# Designing a minibinder against L-dopachrome isomerase

The target is L-dopachrome isomerase from Protostomia, possibly a single domain of the full protein.

Target sequence: MPHFRLETNVSKSKVTPEILKKISAAVAKTLGKPESYVVVTIVPDQLMHWDGDDKPCGTATLMSIGSLGVEQNKKHAAVLYPLLKKELGIPDDRLYITFSDQSSSNVGYSGTTFQTILG

Starting binder, 68 residues: QSLEEMRALLRQFRHNPEVARRYLRQMAEQAGDHGHEAEAVAEEYSDEDVIFAAWLILRRLIRRYERQ

Here is the predicted structure of the unmutated complex.
């Protein structure tokens, strides 16, 4: 059920299946959820503007049903920012990550919702 | 095991996570060497994550029986 989505001006040529796998593993580990639940999406080649230039930057969302909160999000950020800098060259001061905690009623799967699945 | 019994079991998971954990342990045992992920989820993860893992396995079996 977790979804990590990144929009960035970084070139598609720099986004590889190996990078997606690394992000997936890191997301699963920091959330404490099975990796098979994780979806990672990277949207490269975006026309973006940050502080008057086009240097590497991005906006991201980490959505989850639970495992998000004031202290937990600090831990997630400490994992994700170094990883995205290392793998994609996005400086930690040119990236916003939104942590989106969803109730089970707000997430659909397999023709139903997680409220029906989970109770 | 009938479709009715499987559907009833599927509904139990959200009301009793221990039923879901037991189901996952049973499925992991039946899978042998391929059951490591299911066993790990049954033992190491939250009630909600266990319920979803069990739900995925049983739902797929139910859908196979429905596809005649």
């Amino acid at each position: 059920m977790p979804h990590f989505r990144l929009e960035t001006n970084v070139s598609k040529s720099k986004v590889t299946p190996e990078i997606l796998k690394k992000i997936s593993a890191a997301v699963a580990k920091t959330l404490g959820k099975p990796e098979s639940y994780v979806v990672v999406t990277i949207v490269p080649d975006q026309l973006m503007h940050w502080d008057g230039d086009d240097k590497p930057c991005g906006t991201a969302t980490l959505m989850s049903i639970g495992s998000l909160g004031v202290e937990q999000n600090k831990k997630h950020a400490a994992v994700l920012y170094p990883l995205l800098k290392k793998e994609l060259g996005i400086p930690d001061d040119r990236l916003y990550i939104t942590f989106s905690d969803q109730s089970s009623s707000n997430v659909g799967y397999s023709g139903t919702t997680f409220q029906t699945i989970l109770g | 095991q009938s479709l009715e019994e499987m559907r009833a079991l599927l509904r139990q998971f959200r009301h009793n996570p221990e039923v879901a954990r037991r189901y996952l342990r049973q499925m992991a045992e039946q899978a042998g060497d391929h059951g490591h992920e299911a066993e790990a989820v049954a033992e190491e993860y939250s009630d909600e994550d266990v319920i979803f893992a069990a739900w995925l396995i049983l739902r797929r079996l139910i859908r196979r029986y429905e596809r005649q």

Every structure and every outcome described here comes from computation; nothing has been measured at the bench.

**Round 1.** Three replacements go in together on the binder's helix 4: p.Glu48Ser, p.Asp49Tyr and p.Ile51Trp. In the starting design, which serves as the first running best, Glu48 and Ile51 both rest against the target's Leu118. Asp49 forms a salt bridge with the target's Lys33, touches Pro34 and Tyr37, and hydrogen-bonds to Tyr37 through its backbone. The triple variant is predicted to bind much worse, so the starting design stays. None of the three new side chains can be placed with confidence in the model. Giving up the negative charge opposite Lys33 may be part of the cost, but the three effects cannot be separated.

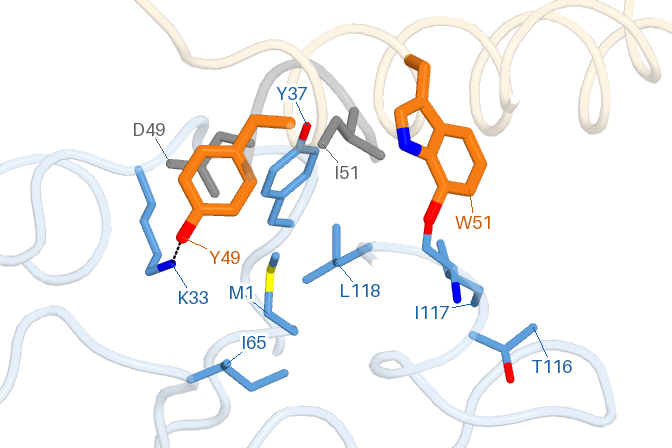
Close-up of p.Asp49Tyr and p.Ile51Trp near the target's Lys33, Tyr37 and Leu118, with old side chains in gray, new ones in orange and target residues in blue. The close-ups each come from a single predicted structure, whose polar contacts are dashed; some don't hold up in repeat predictions, and the text doesn't count them.

**Round 2.** This round combines p.Arg14Lys on helix 1, p.Tyr45Phe in the loop before helix 4, and p.Glu48Asp on helix 4. The side chain of Arg14 hydrogen-bonds to the backbone of the target's Thr116 and lies against Leu118 and Gly119. Tyr45 covers Gly32, Lys33 and Pro34, while Glu48 sits on Leu118. Together the changes are predicted to bind better, and all three are carried forward. Each new residue keeps the contacts of the one it replaces, so the contacts do not explain the gain. What can be said is that each swap is conservative: positive for positive, aromatic for aromatic, negative for negative.

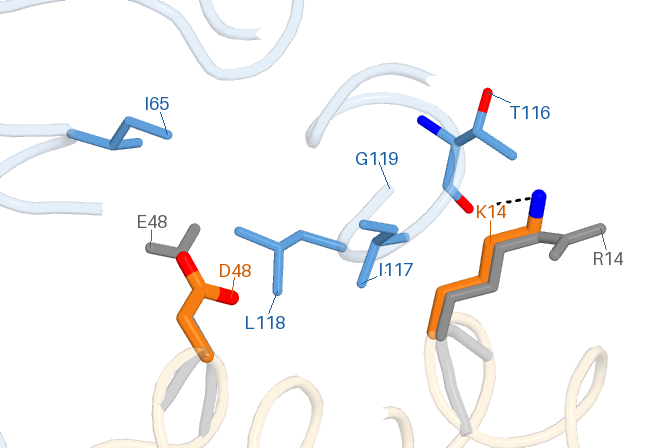
Close-up of p.Arg14Lys and p.Glu48Asp beside the target's Thr116, Leu118 and Gly119.

**Round 3.** Position 14 changes again, this time alone, with p.Asn14 taking the place of the new lysine: p.Lys14Asn. Lys14 holds the hydrogen bond to the backbone of Thr116 and the contacts with Leu118 and Gly119. The asparagine version is predicted to bind worse, and Lys14 is kept. The modelled contacts are the same as before, so they leave the drop unexplained. Asparagine is shorter and uncharged, which may matter here.

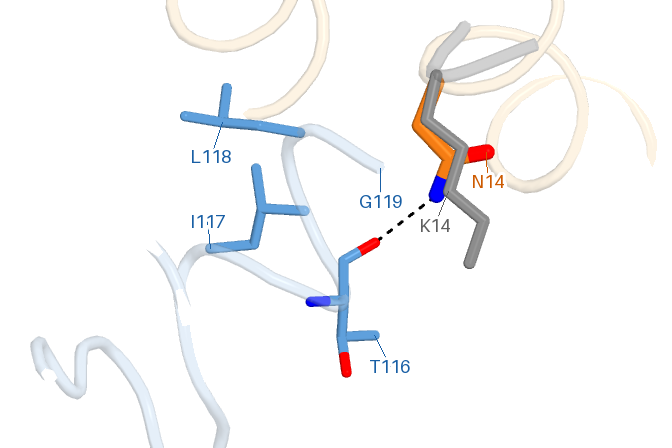
Close-up of p.Lys14Asn beside the target's Thr116, Leu118 and Gly119.

**Round 4.** Far along helix 4, the replacement is p.Arg63Met. Arg63 makes a hydrogen bond to the target's Ser110. Predicted binding is essentially unchanged, and the running best keeps its arginine. Met63 has no lasting contact with the target in the model. Since the hydrogen bond disappears without a visible penalty, it probably contributes little to the prediction.

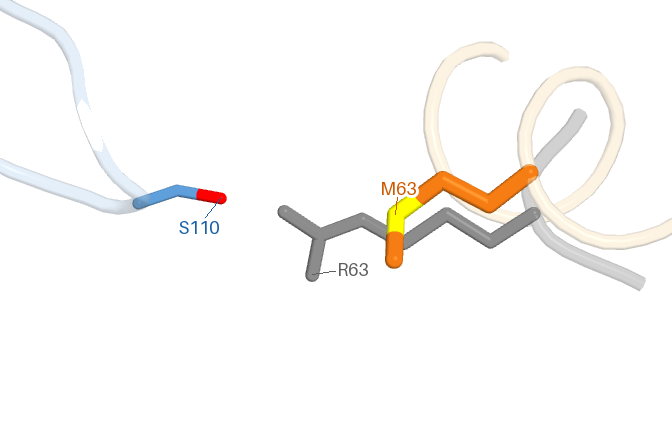
Close-up of p.Arg63Met near the target's Ser110.

**Round 5.** The loop position is tested by itself with p.Phe45Ile. Phe45 spreads over the target's Gly32, Lys33 and Pro34. With isoleucine there, the design is predicted to bind worse, so Phe45 remains. Ile45 reaches only Pro34. Nearby, the binder's Asp49 now also touches Lys33, but Glu37 loses its hydrogen bond to the target's Ser36. A likely reason is that isoleucine has no aromatic ring with which to cover the whole patch.

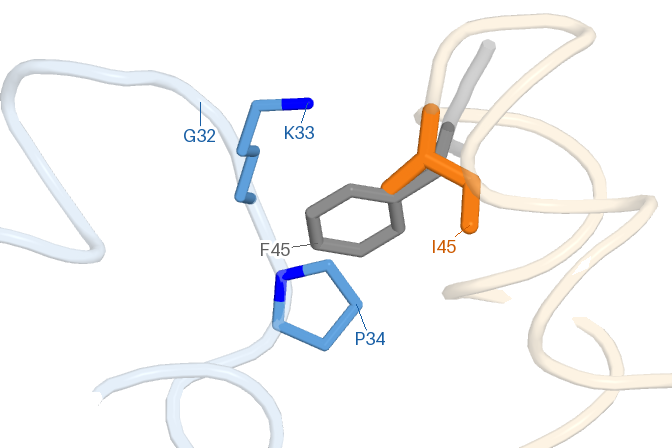
Close-up of p.Phe45Ile near the target's Gly32, Lys33 and Pro34.

**Round 6.** In the middle of helix 4, the replacement is p.Ala53Gly. Ala53 hydrogen-bonds to the target's Tyr37 through its backbone. The glycine version is predicted to bind better and becomes the running best. The backbone hydrogen bond is still there, and no new contact appears to account for the improvement. Glycine has no side chain, so a little extra room beside Tyr37 is one possible explanation.

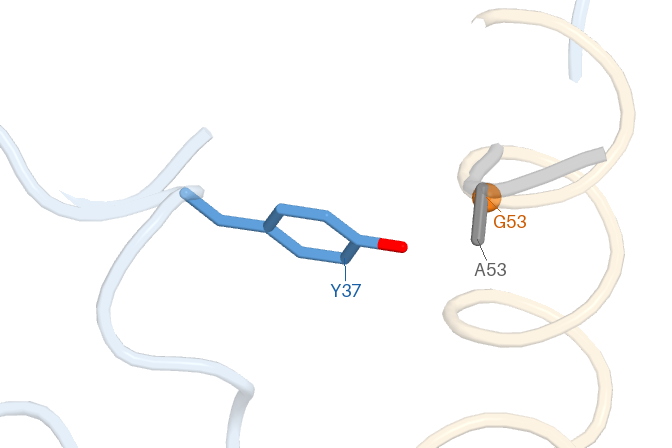
Close-up of p.Ala53Gly beside the target's Tyr37.

**Round 7.** Back in the loop, p.Phe45Leu offers another greasy side chain in place of the ring that covers Gly32, Lys33 and Pro34. It is predicted to bind worse, and phenylalanine holds its place. Like isoleucine, Leu45 touches only Pro34. Asp49 gains a packing contact with Lys33 but gives up the one with Pro34. The result again suggests that being hydrophobic is not enough here without an aromatic ring.

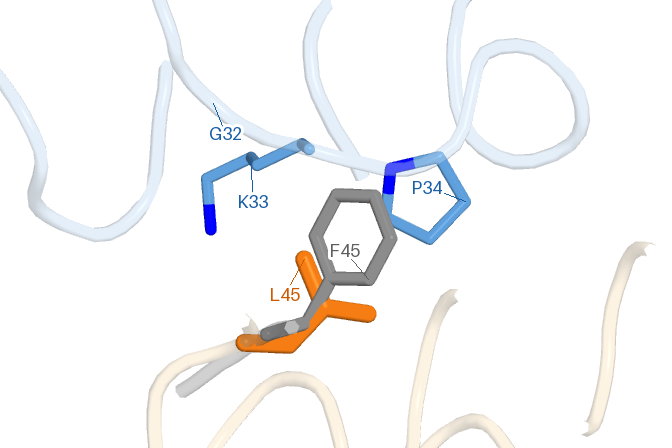
Close-up of p.Phe45Leu near the target's Gly32, Lys33 and Pro34.

**Round 8.** On helix 3, the replacement is p.Val41Met. Val41 rests against the target's Pro34. No meaningful difference in binding is predicted, so valine stays. Met41 makes the same single contact with Pro34, which fits the flat result: the longer side chain finds nothing further to touch.

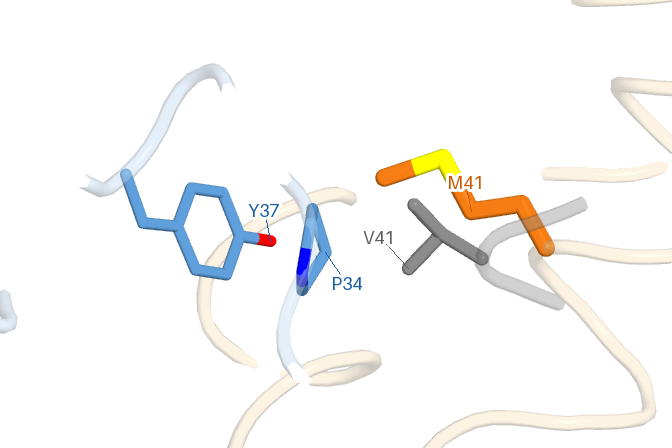
Close-up of p.Val41Met near the target's Pro34 and Tyr37.

**Round 9.** Three replacements arrive together: p.Val41Gln on helix 3, with p.Ile51Phe and p.Phe52Val on helix 4. Val41 touches Pro34 and Ile51 touches Leu118, while Phe52 fills a larger area made up of the target's Met1, Tyr37, Tyr109 and Phe114. The combination is predicted to bind much worse and is dropped. The model has no reliable placement for any of the three new side chains. Shrinking Phe52 to valine removes an aromatic ring from a largely aromatic area, which could contribute, but this round cannot assign the blame.

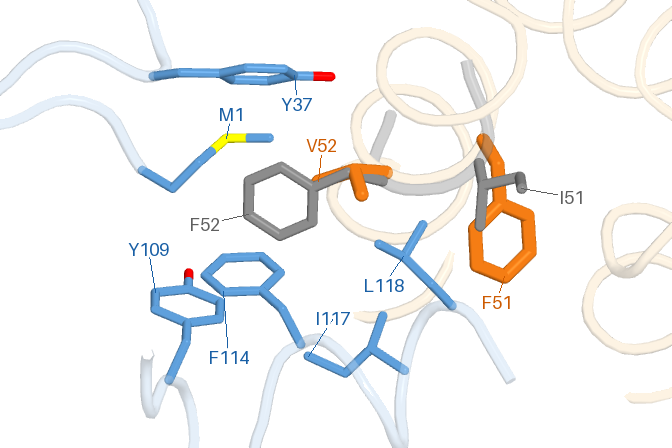
Close-up of p.Ile51Phe and p.Phe52Val near the target's Met1, Tyr37, Tyr109, Phe114 and Leu118.

**Round 10.** Helix 3 is revisited with p.Val41Ile, a single replacement at the residue that sits on Pro34. This design is predicted to bind better and becomes the running best. Ile41 keeps Pro34 and adds the target's Tyr37. Isoleucine is slightly larger than valine and still branched, so it probably fills this spot more fully, something the unbranched methionine did not manage.

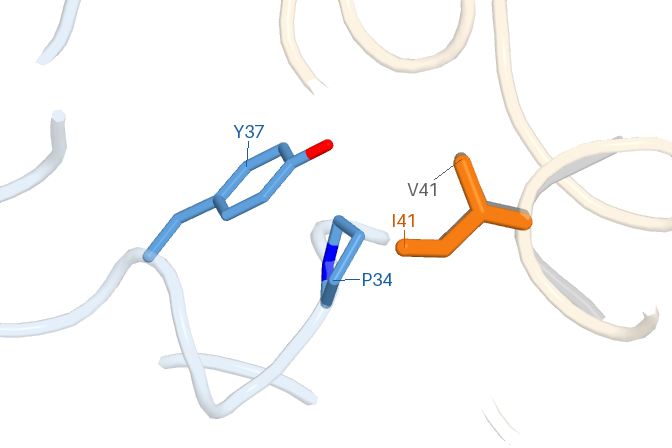
Close-up of p.Val41Ile near the target's Pro34 and Tyr37.

**Round 11.** On helix 4, p.Ile51Arg puts a charged side chain where Ile51 lies against the target's Leu118. The change is predicted to bind much worse, and isoleucine is retained. Arg51 makes only slight contact with Leu118, and the binder's Lys14 loses its hydrogen bond to the backbone of Thr116. The likely problem is a positive charge placed against a hydrophobic residue.

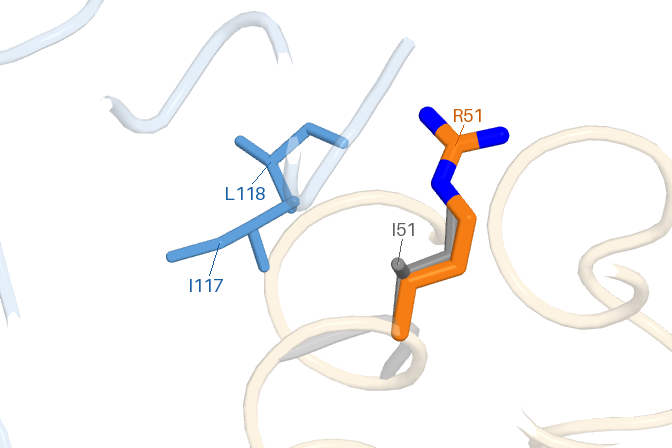
Close-up of p.Ile51Arg near the target's Ile117 and Leu118.

**Round 12.** Further along the same helix, the replacement is p.Leu56Lys. Leu56 touches the target's Tyr109. The lysine version is predicted to bind better and is carried forward. Lys56 contacts both Tyr37 and Tyr109, and the neighboring Trp55 picks up the target's Thr112. Lysine's longer side chain probably allows it to reach the second tyrosine.

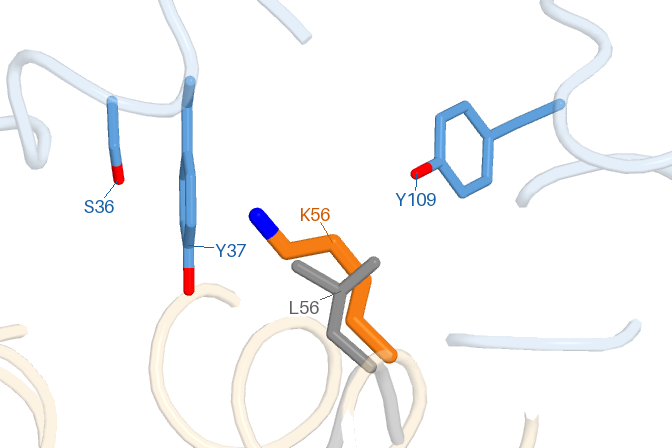
Close-up of p.Leu56Lys near the target's Ser36, Tyr37 and Tyr109.

**Round 13.** The replacement p.Arg22Glu reverses a charge on helix 2. Arg22 has no lasting contact with the target. Predicted binding barely moves, and arginine stays. Glu22 does not touch the target either, which fits a position away from the interface.

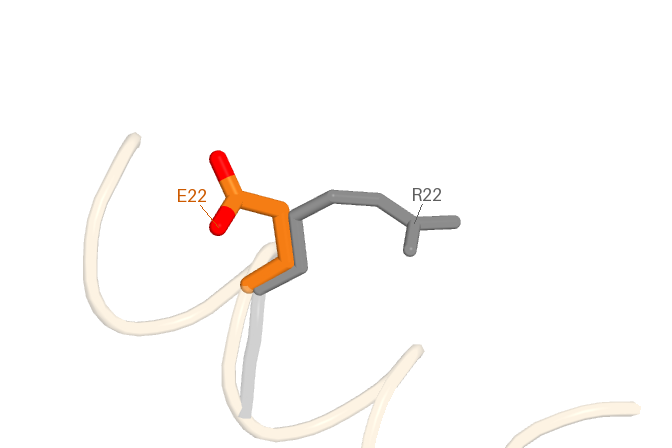
Close-up of p.Arg22Glu, with no target residue near enough to be drawn.

**Round 14.** Near the start of the chain, in a loop, the replacement is p.Ser2Thr. Ser2 makes no steady contact with the target. The two versions are predicted to bind about equally well, so serine stays. Thr2 is equally remote from the target, and the change in side chain is small.

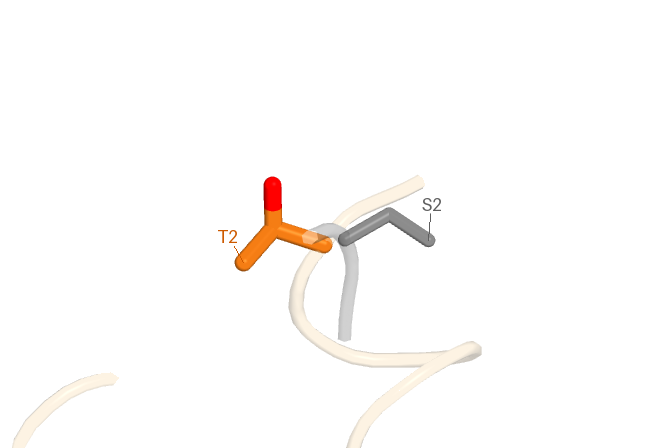
Close-up of p.Ser2Thr, with no target residue near enough to be drawn.

**Round 15.** The replacement p.Ile51Arg returns, now in a running best that carries Lys56. Ile51 still rests on Leu118. Once more the arginine version is predicted to bind much worse, and isoleucine stays. This time Arg51 hydrogen-bonds to the backbone of Leu118, while Lys14 loses its packing against that same residue. The new hydrogen bond apparently does not make up for placing a charge in a hydrophobic spot.

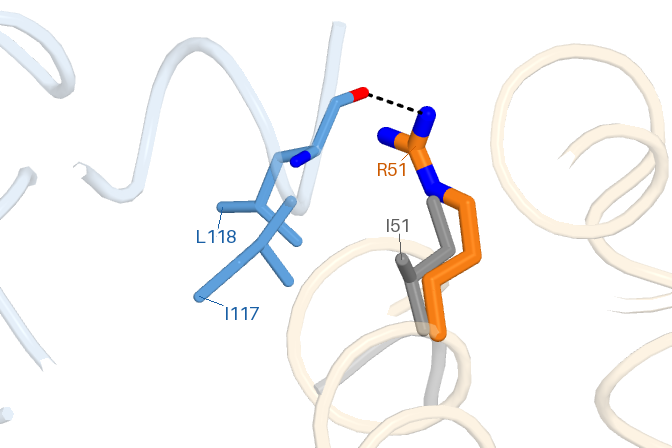
Close-up of p.Ile51Arg, in the design carrying Lys56, near the target's Ile117 and Leu118.

**Round 16.** The loop is changed once more, with p.Phe45Met. Phe45 still covers Gly32, Lys33 and Pro34. The methionine version is predicted to bind much worse, so phenylalanine is kept. Met45 only grazes Pro34 and Tyr37. The losses also spread: Glu37 no longer hydrogen-bonds to Ser36, and Ile41 lets go of both Pro34 and Tyr37. As with the other two aliphatic replacements, the missing ring is the probable cause.

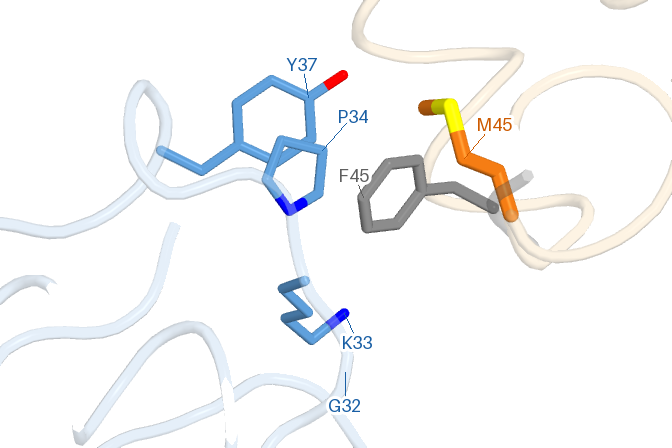
Close-up of p.Phe45Met near the target's Gly32, Lys33, Pro34 and Tyr37.

The overall best is the design that took shape in round 12, carrying Lys14, Ile41, Phe45, Asp48, Gly53 and Lys56. It is predicted to bind far better than the starting design.

Final binder: QSLEEMRALLRQFKHNPEVARRYLRQMAEQAGDHGHEAEAIAEEFSDDDVIFGAWKILRRLIRRYERQ

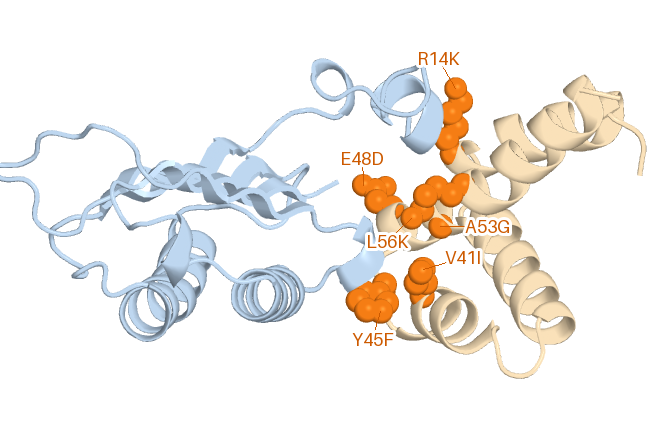
The whole final complex, with the target in pale blue, the binder in pale orange and the side chains that differ from the start as orange spheres.

## What this target wants from a binder

The predictions favor an aromatic residue at position 45, over the target's Gly32, Lys33 and Pro34. Isoleucine, leucine and methionine all fall short there. Phenylalanine came in alongside other changes, so its advantage over tyrosine is unproven. Next to it, position 41 favors isoleucine, which reaches both Pro34 and Tyr37.

On helix 4, position 51 calls for a hydrophobic side chain against Leu118, and arginine is best avoided. Tryptophan and phenylalanine were tried there only within failing combinations, so their own effects are unknown. Glycine suits position 53, beside Tyr37, and lysine suits position 56, between Tyr37 and Tyr109. On helix 1, position 14 favors lysine over asparagine near Thr116, Leu118 and Gly119.

Some advice is less certain. Keeping Asp49 opposite Lys33 and Phe52 among Tyr37, Tyr109 and Phe114 looks sensible, but both were changed only in groups. The same is true of position 48, where aspartate belongs to a successful combination. Trp55, which touches Tyr109, Ser110, Thr112 and Ile117, was never varied. Positions 2, 22 and 63 tolerated the single changes tried, so they seem to offer freedom for other design goals.